The target is a U-box domain-containing protein from Bdelloidea.

Target sequence: MSSVDIQQYLICPLTLQLFNDPVTAEDGHTYERKAITEWITQHDTSPVTKKFLSINRLTPNCAIKDAVETFERQQAQRNIQSDVSIADANANG

Starting antibody Fv, with each chain numbered sequentially: VH: QVQLQQSGPRLVRPSQTLSLTCAISGDSLTNFLDLWSWIRQSPSRGLEWLGRTIYLSRWINDYAVSVKSRITVNPDTSRNQFTLQLNSVTPEDTALYYCAREKKVSLSTPSLYFDYWGQGTLVTVSS VL: QSALTQPASVSGSPGQSITISCTGTSSDVGSYDSVNWYQQHPDKAPKVLLYEVSKRPSGVSSRFSGSKSGNTASLTISGLQAEDQADYHCSSVGYYARPVFGGGTKLTVL

Here is the predicted structure of the unmutated complex.
């Protein structure tokens, strides 16, 4: 499994950013806590399945949180040795 | 070189389904952090984002609130295309429709922009 | 209801500088450098001029520059030329990573 394949699991479908505080909702999907909390307050239903969701039933996803922290450490190590990022690869002018 | 080529009918009757196709060359629908969107433009509303699909271990769709009850965006990886279906159209859906690629600039910020656009398809909805 | 506010039109003479504003809220403009600018000539698709407020893609003239103060982003076109006559659209990212657009600005070069 490539590193790109694993990175897909580290991104919140609501924010399109790396998880900071990943929680699993009653629909079985993992979201950023702040984003899904705000979503439920305004919409009552899952952004993916449309099932009813409750803020009280959000469960931390420690495996995803640990995976993101590992990814960020590896990225920081690469940035010290190189300034390459997804967006910055074009700076060769 | 990324190119987006649109196709589909230009005249649709009210209550019917508007259906457009965007064929991609120079990129893959499943390429990491590439998002695939539909946008429309009318004199009264300007540019209006309608919805997108993205591959993040599975296909994730998101739609603008204004159309979410009527819209579907479907990826087709075998043809490297994605489609727009907008059901139950009215004359208010008359617009110039674009497909576009969104680019995620960084994983730690919200930044997104549209770097490649299709040529546009003017769709008229009239009885 | 455009999420971002732009003037409907601006005008200028060749060689002058003009500025187009794009005003939103703290959540879509103020807190992050997420504003983009697009140029659209008649009968053409929009083309990105600037992203992340001030960054220029390869091939875009340095006459186009961008800035932000508070909840207002600005596109400045220096050394105005006839070919700059076009519509200009700002965009940013709203809630849930959803793109939002300004109402557009028609630039006339006299």
């Amino acid at each position: 499994m490539s590193s790109v394949d694993i990175q897909q699991y580290l991104i919140c479908p609501l924010t399109l950013q790396l998880f900071n505080d990943p929680v699993t909702a009653e629909d079985g999907h993992t979201y950023e806590r702040k984003a899904i909390t705000e979503w439920i307050t305004q919409h009552d239903t899952s952004p993916v399945t449309k099932k009813f969701l409750s803020i009280n039933r959000l469960t931390p996803n420690c495996a995803i949180k640990d995976a993101v922290e590992t990814f960020e450490r590896q990225q920081a190590q690469r940035n010290i040795q190189s300034d390459v990022s997804i967006a910055d690869a074009n700076a060769n002018g | 070189q990324v190119q987006l080529q649109q196709s589909g009918p230009r005249l649709v009757r009210p209550s019917q389904t508007l259906s457009l196709t965007c064929a991609i060359s120079g990129d893959s629908l499943t390429n990491f952090l590439d998002l695939w969107s539909w946008i429309r433009q009318s004199p009264s509303r300007g540019l209006e984002w309608l919805g997108r699909t993205i591959y993040l271990s599975r296909w994730i769709n998101d739609y603008a609130v204004s159309v979410k009850s009527r819209i579907t965006v479907n990826p087709d990886t075998s043809r490297n295309q994605f489609t727009l279906q907008l059901n139950s159209v009215t004359p208010e859906d008359t617009a110039l429709y674009y497909c576009a690629r969104e680019k995620k600039v960084s994983l730690s910020t919200p930044s997104l922009y549209f770097d490649y656009w299709g040529q546009g398809t003017l769709v008229t909805v009239s009885s | 209801q455009s999420a971002l506010t732009q003037p409907a039109s601006v005008s200028g003479s060749p060689g002058q500088s003009i500025t187009i504003s794009c005003t939103g809220t703290s959540s879509d403009v103020g807190s992050y450098d997420s504003v983009n600018w697009y140029q659209q000539h008649p009968d053409k698709a929009p083309k990105v001029l600037l992203y992340e407020v001030s960054k220029r893609p390869s091939g875009v003239s340095s006459r186009f520059s961008g800035s932000k103060s508070g909840n207002t982003a600005s596109l400045t076109i220096s050394g105005l030329q006839a070919e700059d006559q076009a519509d200009y659209h700002c965009s940013s990212v709203g809630y849930y990573a959803r793109p939002v657009f300004g109402g557009g600005t028609k630039l006339t070069v006299l």

All structures and outcomes here are computed predictions, and none rests on a measurement.

## Candidate 1: heavy F32Y

When introduced into this binder, heavy F32Y is predicted to impair binding severely. In CDR-H1, Phe32 rests against target Val4, Gln7, Gln8 and Ile11. With tyrosine the antibody docks differently, and Tyr32 hydrogen-bonds to target Glu38 beside Trp39, Gln42 and His43. The added hydroxyl may be a poor match for the original, partly nonpolar patch. The starting design stays.

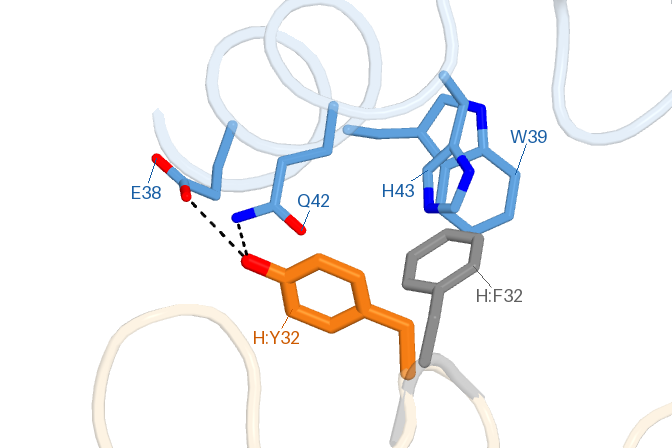
Heavy F32Y (old side chain gray, new orange) with target Glu38, Trp39, Gln42 and His43 (blue), the old binder overlaid on the new pose. In every panel, a dashed line is a polar contact in that particular model; the discussion ignores those that don't recur across predictions.

## Candidate 2: heavy R58Y/light Y95H

Predicted binding after heavy R58Y/light Y95H is stronger. In CDR-H2, Tyr58 gives up arginine's hydrogen bond to target His29 but stays against that ring and also reaches target Val48. In CDR-L3, His95 hydrogen-bonds to target Glu38, which tyrosine only grazed. Heavy Ile54 also meets target Leu16. Both the aromatic packing and the new partner for the carboxylate could help, and this candidate cannot separate them. It becomes the best design so far.

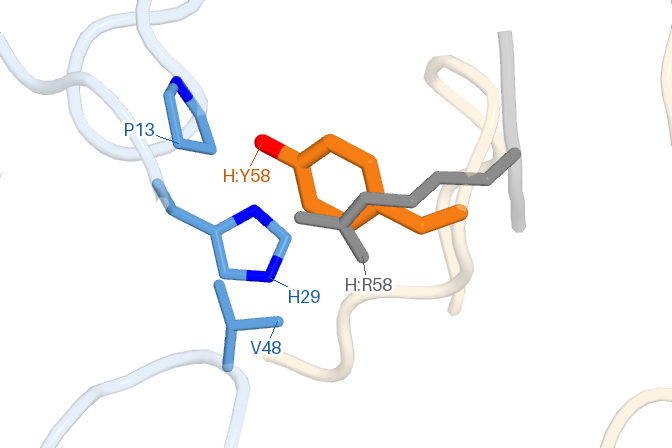
Heavy R58Y with target Pro13, His29 and Val48.

## Candidate 3: heavy L112H

For binding to the target, heavy L112H is predicted to be neutral. Histidine at this CDR-H3 position lies against target Leu16, which leucine only brushed. The closer contact brings no evident gain, perhaps because a polar ring offers little to a nonpolar side chain. Leucine stays.

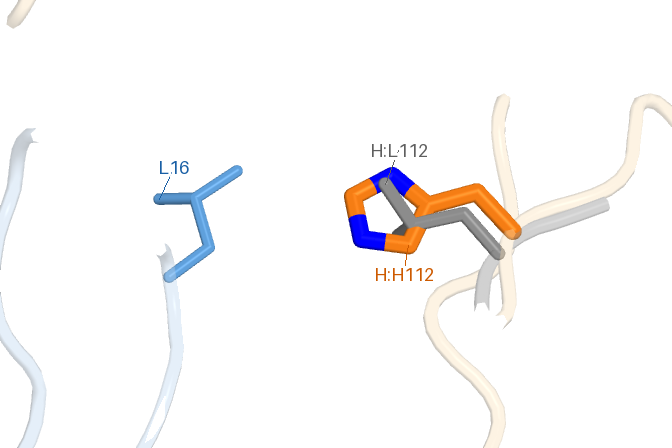
Heavy L112H with target Leu16.

## Candidate 4: light Y96R

In this binder, light Y96R greatly impairs modelled binding. Tyr96 of CDR-L3 lies against target Leu14 and Trp39 and hydrogen-bonds to the Trp39 backbone. With arginine the antibody adopts another pose, placing the residue by target Leu18. A flexible, charged side chain probably cannot replace a ring on this hydrophobic surface. The mutation is dropped.

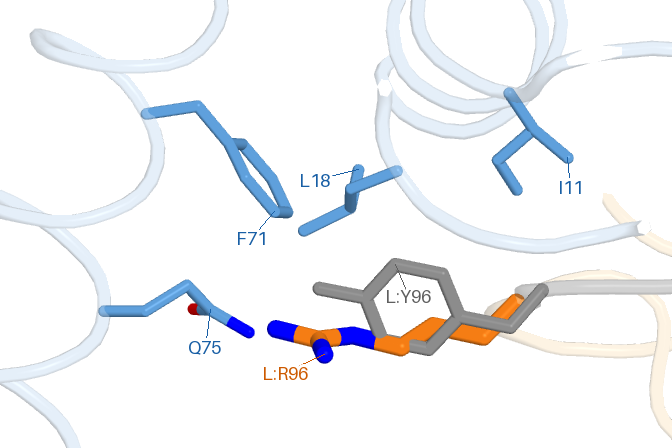
Light Y96R with target Ile11, Leu18, Phe71 and Gln75, the old binder overlaid on the new pose.

## Candidate 5: heavy T109S

Computed binding after heavy T109S is about the same. Threonine and serine both just skim target Gln17 from CDR-H3, so the lost methyl group seems to do little at the interface. Threonine is retained.

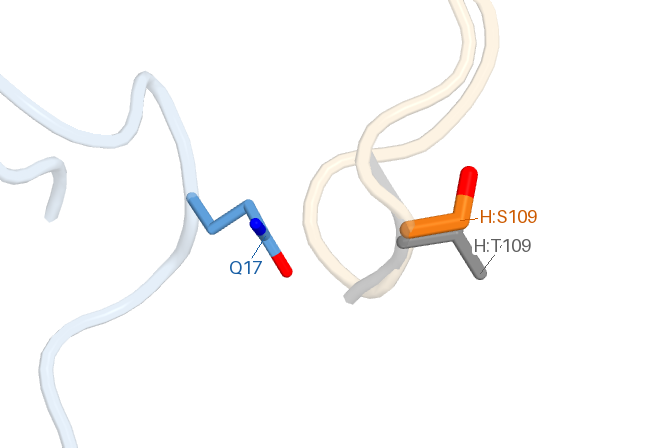
Heavy T109S with target Gln17.

## Candidate 6: heavy P110E

For predicted binding, heavy P110E is neutral. Glutamate in CDR-H3 makes fuller contact with target Gln17 than proline does, while heavy Leu107 loses its backbone hydrogen bond to target Leu18 and moves from target Ile11 to Gln7. Heavy Leu56 replaces heavy Phe32 against Ile11. The gains and losses may cancel, and proline stays.

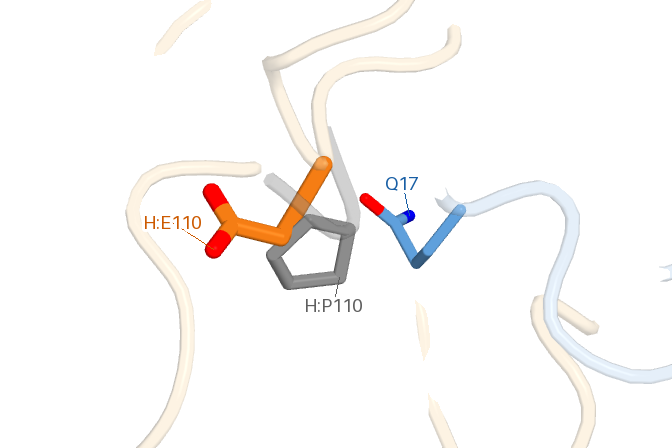
Heavy P110E with target Gln17.

## Candidate 7: heavy Y55F

Introducing heavy Y55F is expected to have essentially no effect on binding. Either ring in this CDR-H2 position makes only glancing contact with target Gln8, which suggests that the hydroxyl is dispensable. The mutation is not carried forward.

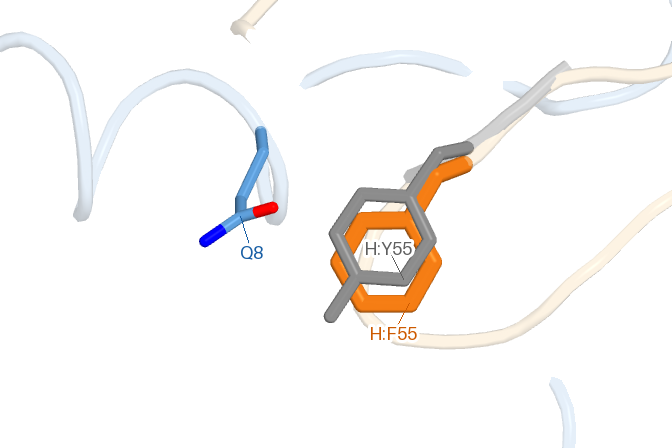
Heavy Y55F with target Gln8.

## Candidate 8: heavy K104Y/light H95E

Binding after heavy K104Y/light H95E is predicted to be much weaker. In CDR-H3, Tyr104 preserves lysine's contact with target Leu16 and the hydrogen bond to its backbone. Light Glu95, however, replaces a hydrogen bond to target Glu38 with a nearby like charge. Light Tyr96 also loses its bond to the target Trp39 backbone, though heavy Pro110 gains contact with target Gln17. Repulsion between the carboxylates is the likelier cause, but neither mutation is tested alone. Both are dropped.

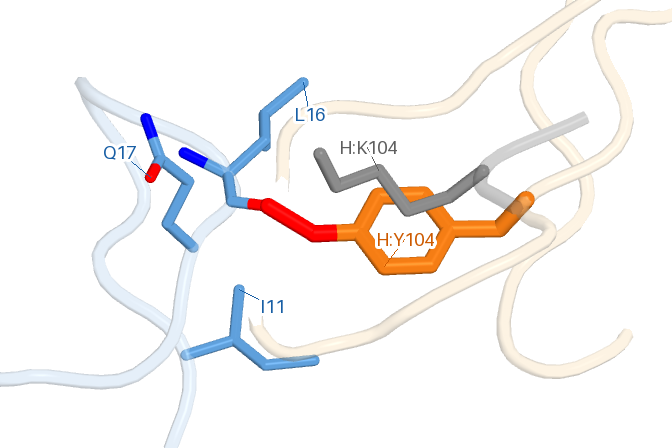
Heavy K104Y with target Ile11, Leu16 and Gln17.

## Candidate 9: light Y96N

For modelled binding, light Y96N is detrimental. Asparagine only grazes target Leu14, Thr15 and Ala35, losing tyrosine's packing and its hydrogen bond to the target Trp39 backbone. Elsewhere, heavy Ser57 gains a hydrogen bond to target Gln8 and heavy Ile54 leaves target Leu16. The small amide appears unable to cover the surface that the ring did, and tyrosine stays.

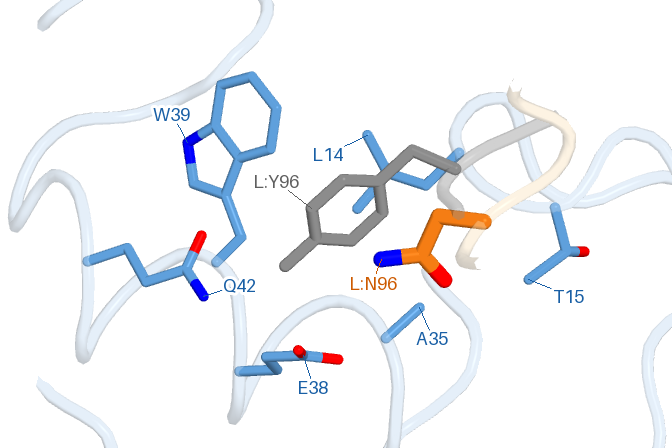
Light Y96N with target Leu14, Thr15, Ala35 and Trp39.

## Candidate 10: heavy L107I/light Y96W

Introduced together, heavy L107I/light Y96W leave predicted binding about unchanged. In CDR-H3, Ile107 keeps leucine's contacts with target Ile11, Leu18 and Phe71 and adds Gln7, but loses the backbone hydrogen bond to Leu18. Light Trp96 loses the bond to the target Trp39 backbone while spreading over Leu14, Ala35, Glu38 and Trp39. Heavy Leu56 takes over from heavy Phe32 at target Ile11. Broader packing may offset the lost bonds. Neither mutation is kept.

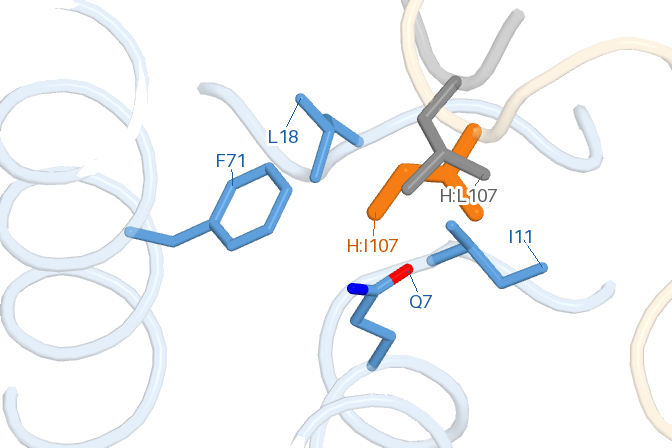
Heavy L107I with target Gln7, Ile11, Leu18 and Phe71.

## Candidate 11: heavy Y55D/light Y96D

For binding, heavy Y55D/light Y96D is predicted to be highly detrimental. Heavy Asp55 lacks even tyrosine's faint contact with target Gln8, although heavy Ser57 gains a hydrogen bond there. Light Asp96 loses target Trp39 and scarcely reaches Leu14. Packing also lapses between heavy Ser57 and target Tyr9, and between light His95 and target Glu38. Losing the ring at light 96 probably matters, and an acid near Glu38 may add to the cost, but each mutation's share is unknown. Both are dropped.

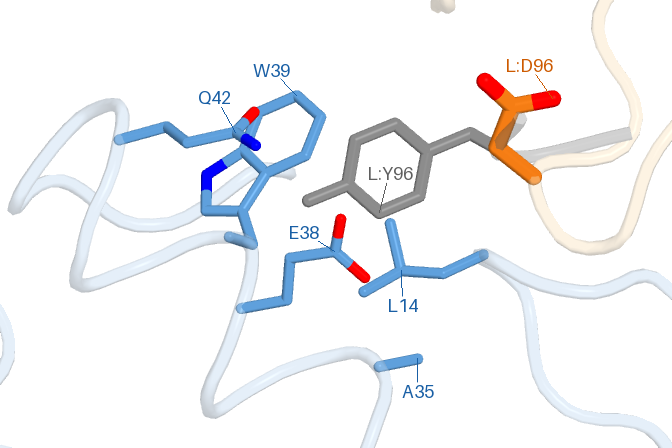
Light Y96D with target Leu14, Ala35, Glu38 and Trp39.

## Candidate 12: heavy S57Q

Expected binding after heavy S57Q is about the same. Glutamine in CDR-H2 retains serine's backbone hydrogen bond to target Gln8 and its contact with Tyr9, and adds packing against Gln8 and a bond to its backbone. Heavy Tyr58 gains a bond to target His29, while heavy Ile54 leaves target Leu16. The new hydrogen bonds may merely replace bonds to water. Serine stays.

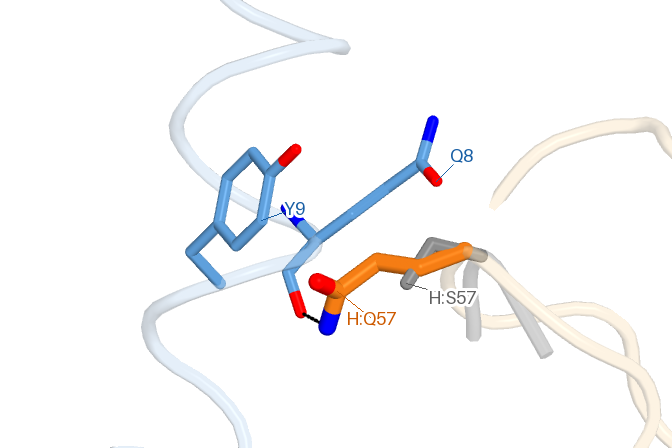
Heavy S57Q with target Gln8 and Tyr9.

## Candidate 13: heavy I60Y

When introduced into this binder, heavy I60Y improves predicted binding. Ile60 of CDR-H2 contacts only target Pro13, whereas tyrosine also reaches His29 and Val48 and hydrogen-bonds to His29. A longer ring with a polar tip seems well suited to this mixed surface. Further contacts form between heavy Leu35 and target Leu16, heavy Tyr55 and target Gln8, and heavy Leu56 and target Ile11. The mutation joins heavy R58Y/light Y95H in the best design so far.

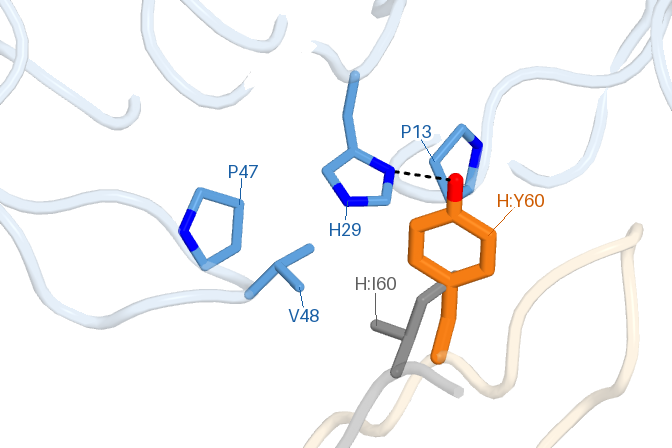
Heavy I60Y with target Pro13, His29, Pro47 and Val48.

## Candidate 14: heavy L56F/Y58N

Modelled binding after heavy L56F/Y58N is far weaker. Before the change, heavy Leu56 sits against target Ile11 and Pro13, and heavy Tyr58 against target His29. Afterwards the pose shifts, putting Phe56 by target Leu14, Ala35 and Trp39, with Asn58 hydrogen-bonded to target Glu38. Heavy Tyr55 and Ser57 lose interactions with target Gln8. Extra bulk at 56, the missing ring at 58, or both could displace CDR-H2. Neither mutation is kept.

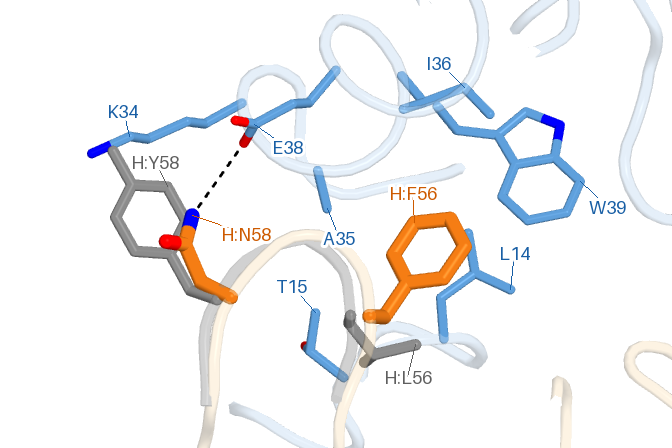
Heavy L56F/Y58N with target Leu14, Ala35, Glu38 and Trp39, the old binder overlaid on the new pose.

## Candidate 15: heavy Y58R

For computed binding, heavy Y58R, a return to the starting residue, is detrimental. Arginine still lies against target His29, but heavy Ser57 loses a hydrogen bond to target Gln8 and light Tyr96 loses contact with target Ala35. This single mutation shows that tyrosine is favored over arginine in this background, although the contacts at position 58 itself do not explain why. Tyrosine stays.

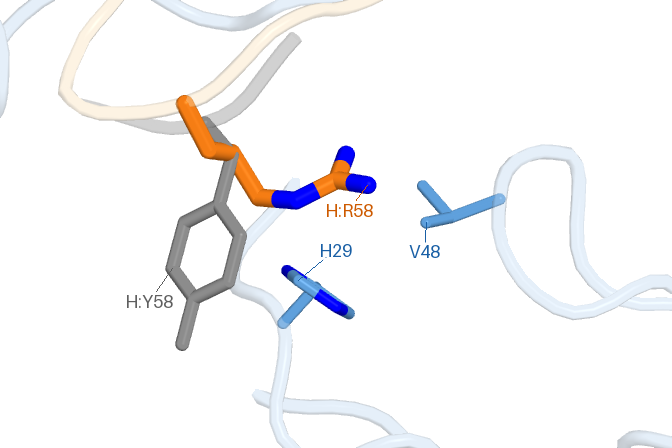
Heavy Y58R with target His29 and Val48.

## Candidate 16: heavy L35T/light Y96N

In this binder, heavy L35T/light Y96N is predicted to impair binding greatly. In CDR-H1, Thr35 hardly reaches target Leu16, on which leucine rested. Light Asn96 trades tyrosine's hold on target Ala35 and Trp39 for marginal contacts. The pose shifts, separating heavy Leu56 from target Ile11 and heavy Leu107 from target Phe71, while other contacts form. Light Y96N alone is already unfavorable in candidate 9. Heavy L35T may add to that, but the backgrounds differ. Both are dropped.

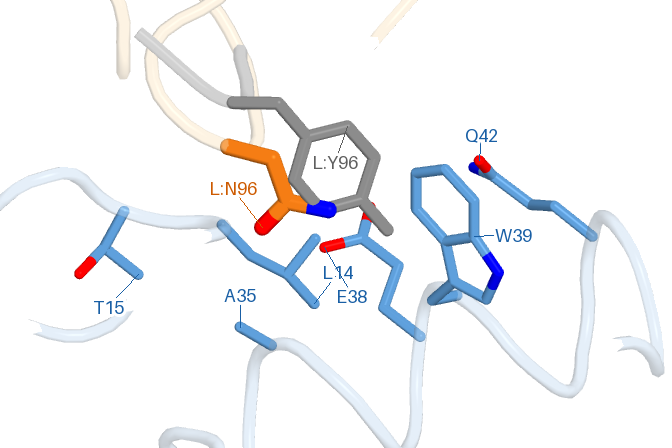
Light Y96N with target Leu14, Thr15, Ala35, Glu38 and Trp39.

## Candidate 17: heavy Y55N/L56A

Predicted binding after heavy Y55N/L56A is much weaker. Asn55 loses tyrosine's contact with target Gln8, and Ala56 only brushes Gln8 where leucine covered target Ile11 and Pro13. Heavy Ser57 loses its hydrogen bonds to Gln8, and heavy Tyr60 its packing against target His29. Shrinking both side chains seems to loosen the wider CDR-H2 contact, and the pair is not carried forward.

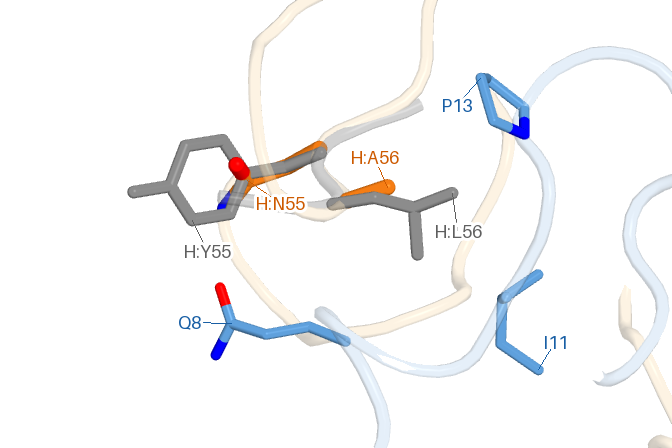
Heavy Y55N/L56A with target Gln8, Ile11 and Pro13.

## Candidate 18: light A97N

For binding to the target, light A97N is predicted to be detrimental. Asparagine in CDR-L3 keeps alanine's contact with target Leu16 and adds contact with Thr15, including a hydrogen bond to its backbone. However, heavy Tyr55 and Leu56 come away from target Gln8 and Ile11, respectively. Fitting in the larger side chain may cost packing elsewhere. Alanine stays.

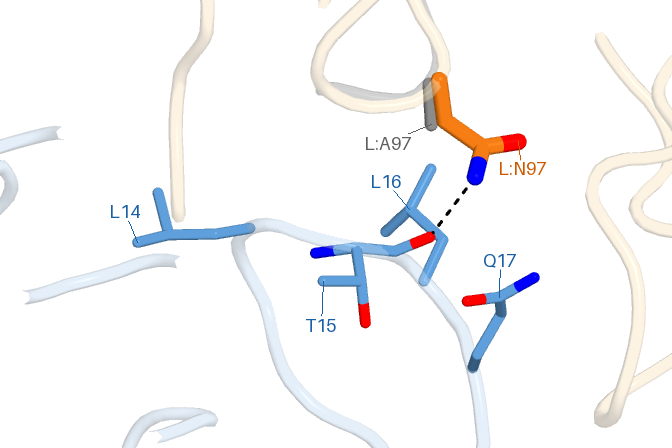
Light A97N with target Leu14, Thr15, Leu16 and Gln17.

## The resulting design

The best design overall is candidate 13, which carries heavy R58Y/I60Y and light Y95H and is predicted to bind far better than the starting antibody.

Final sequence: VH: QVQLQQSGPRLVRPSQTLSLTCAISGDSLTNFLDLWSWIRQSPSRGLEWLGRTIYLSYWYNDYAVSVKSRITVNPDTSRNQFTLQLNSVTPEDTALYYCAREKKVSLSTPSLYFDYWGQGTLVTVSS VL: QSALTQPASVSGSPGQSITISCTGTSSDVGSYDSVNWYQQHPDKAPKVLLYEVSKRPSGVSSRFSGSKSGNTASLTISGLQAEDQADYHCSSVGHYARPVFGGGTKLTVL

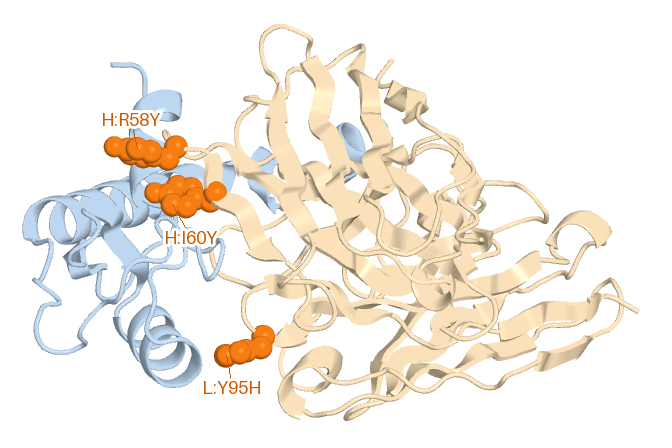
The whole final complex, with the target pale blue, the binder pale orange and side chains that differ from the start as orange spheres.

## What the target wants from a binder

The predictions favor tyrosines at heavy 58 and 60, facing the target surface formed by Pro13, His29 and Val48, and a single mutation supports each. They also favor a large aromatic at light 96 against target Trp39. Tyrosine suits this site and tryptophan appears tolerated, whereas every candidate with arginine, asparagine or aspartate there fares worse. At light 95, a hydrogen-bond donor such as histidine seems to suit target Glu38, though that evidence comes only from paired mutations.

In the favored model, the rest of the interface is largely nonpolar: heavy Phe32 meets target Val4, Gln7 and Gln8, heavy Leu56 covers target Ile11 and Pro13, and heavy Leu107 meets target Ile11, Leu18 and Phe71. Heavy Leu35, heavy Lys104 and the small light Ala97 surround target Leu16, while heavy Ser57 hydrogen-bonds to target Gln8. The mutations tried at heavy 57, 109, 110 and 112 make little difference.

The predictions argue against a hydroxyl on heavy Phe32, an acid near target Glu38, asparagine at light 97, and shrinking heavy 55 and 56 together. An added hydrogen bond does not by itself ensure a gain, and the favored designs extend aromatic packing while preserving the pose and the surrounding contacts.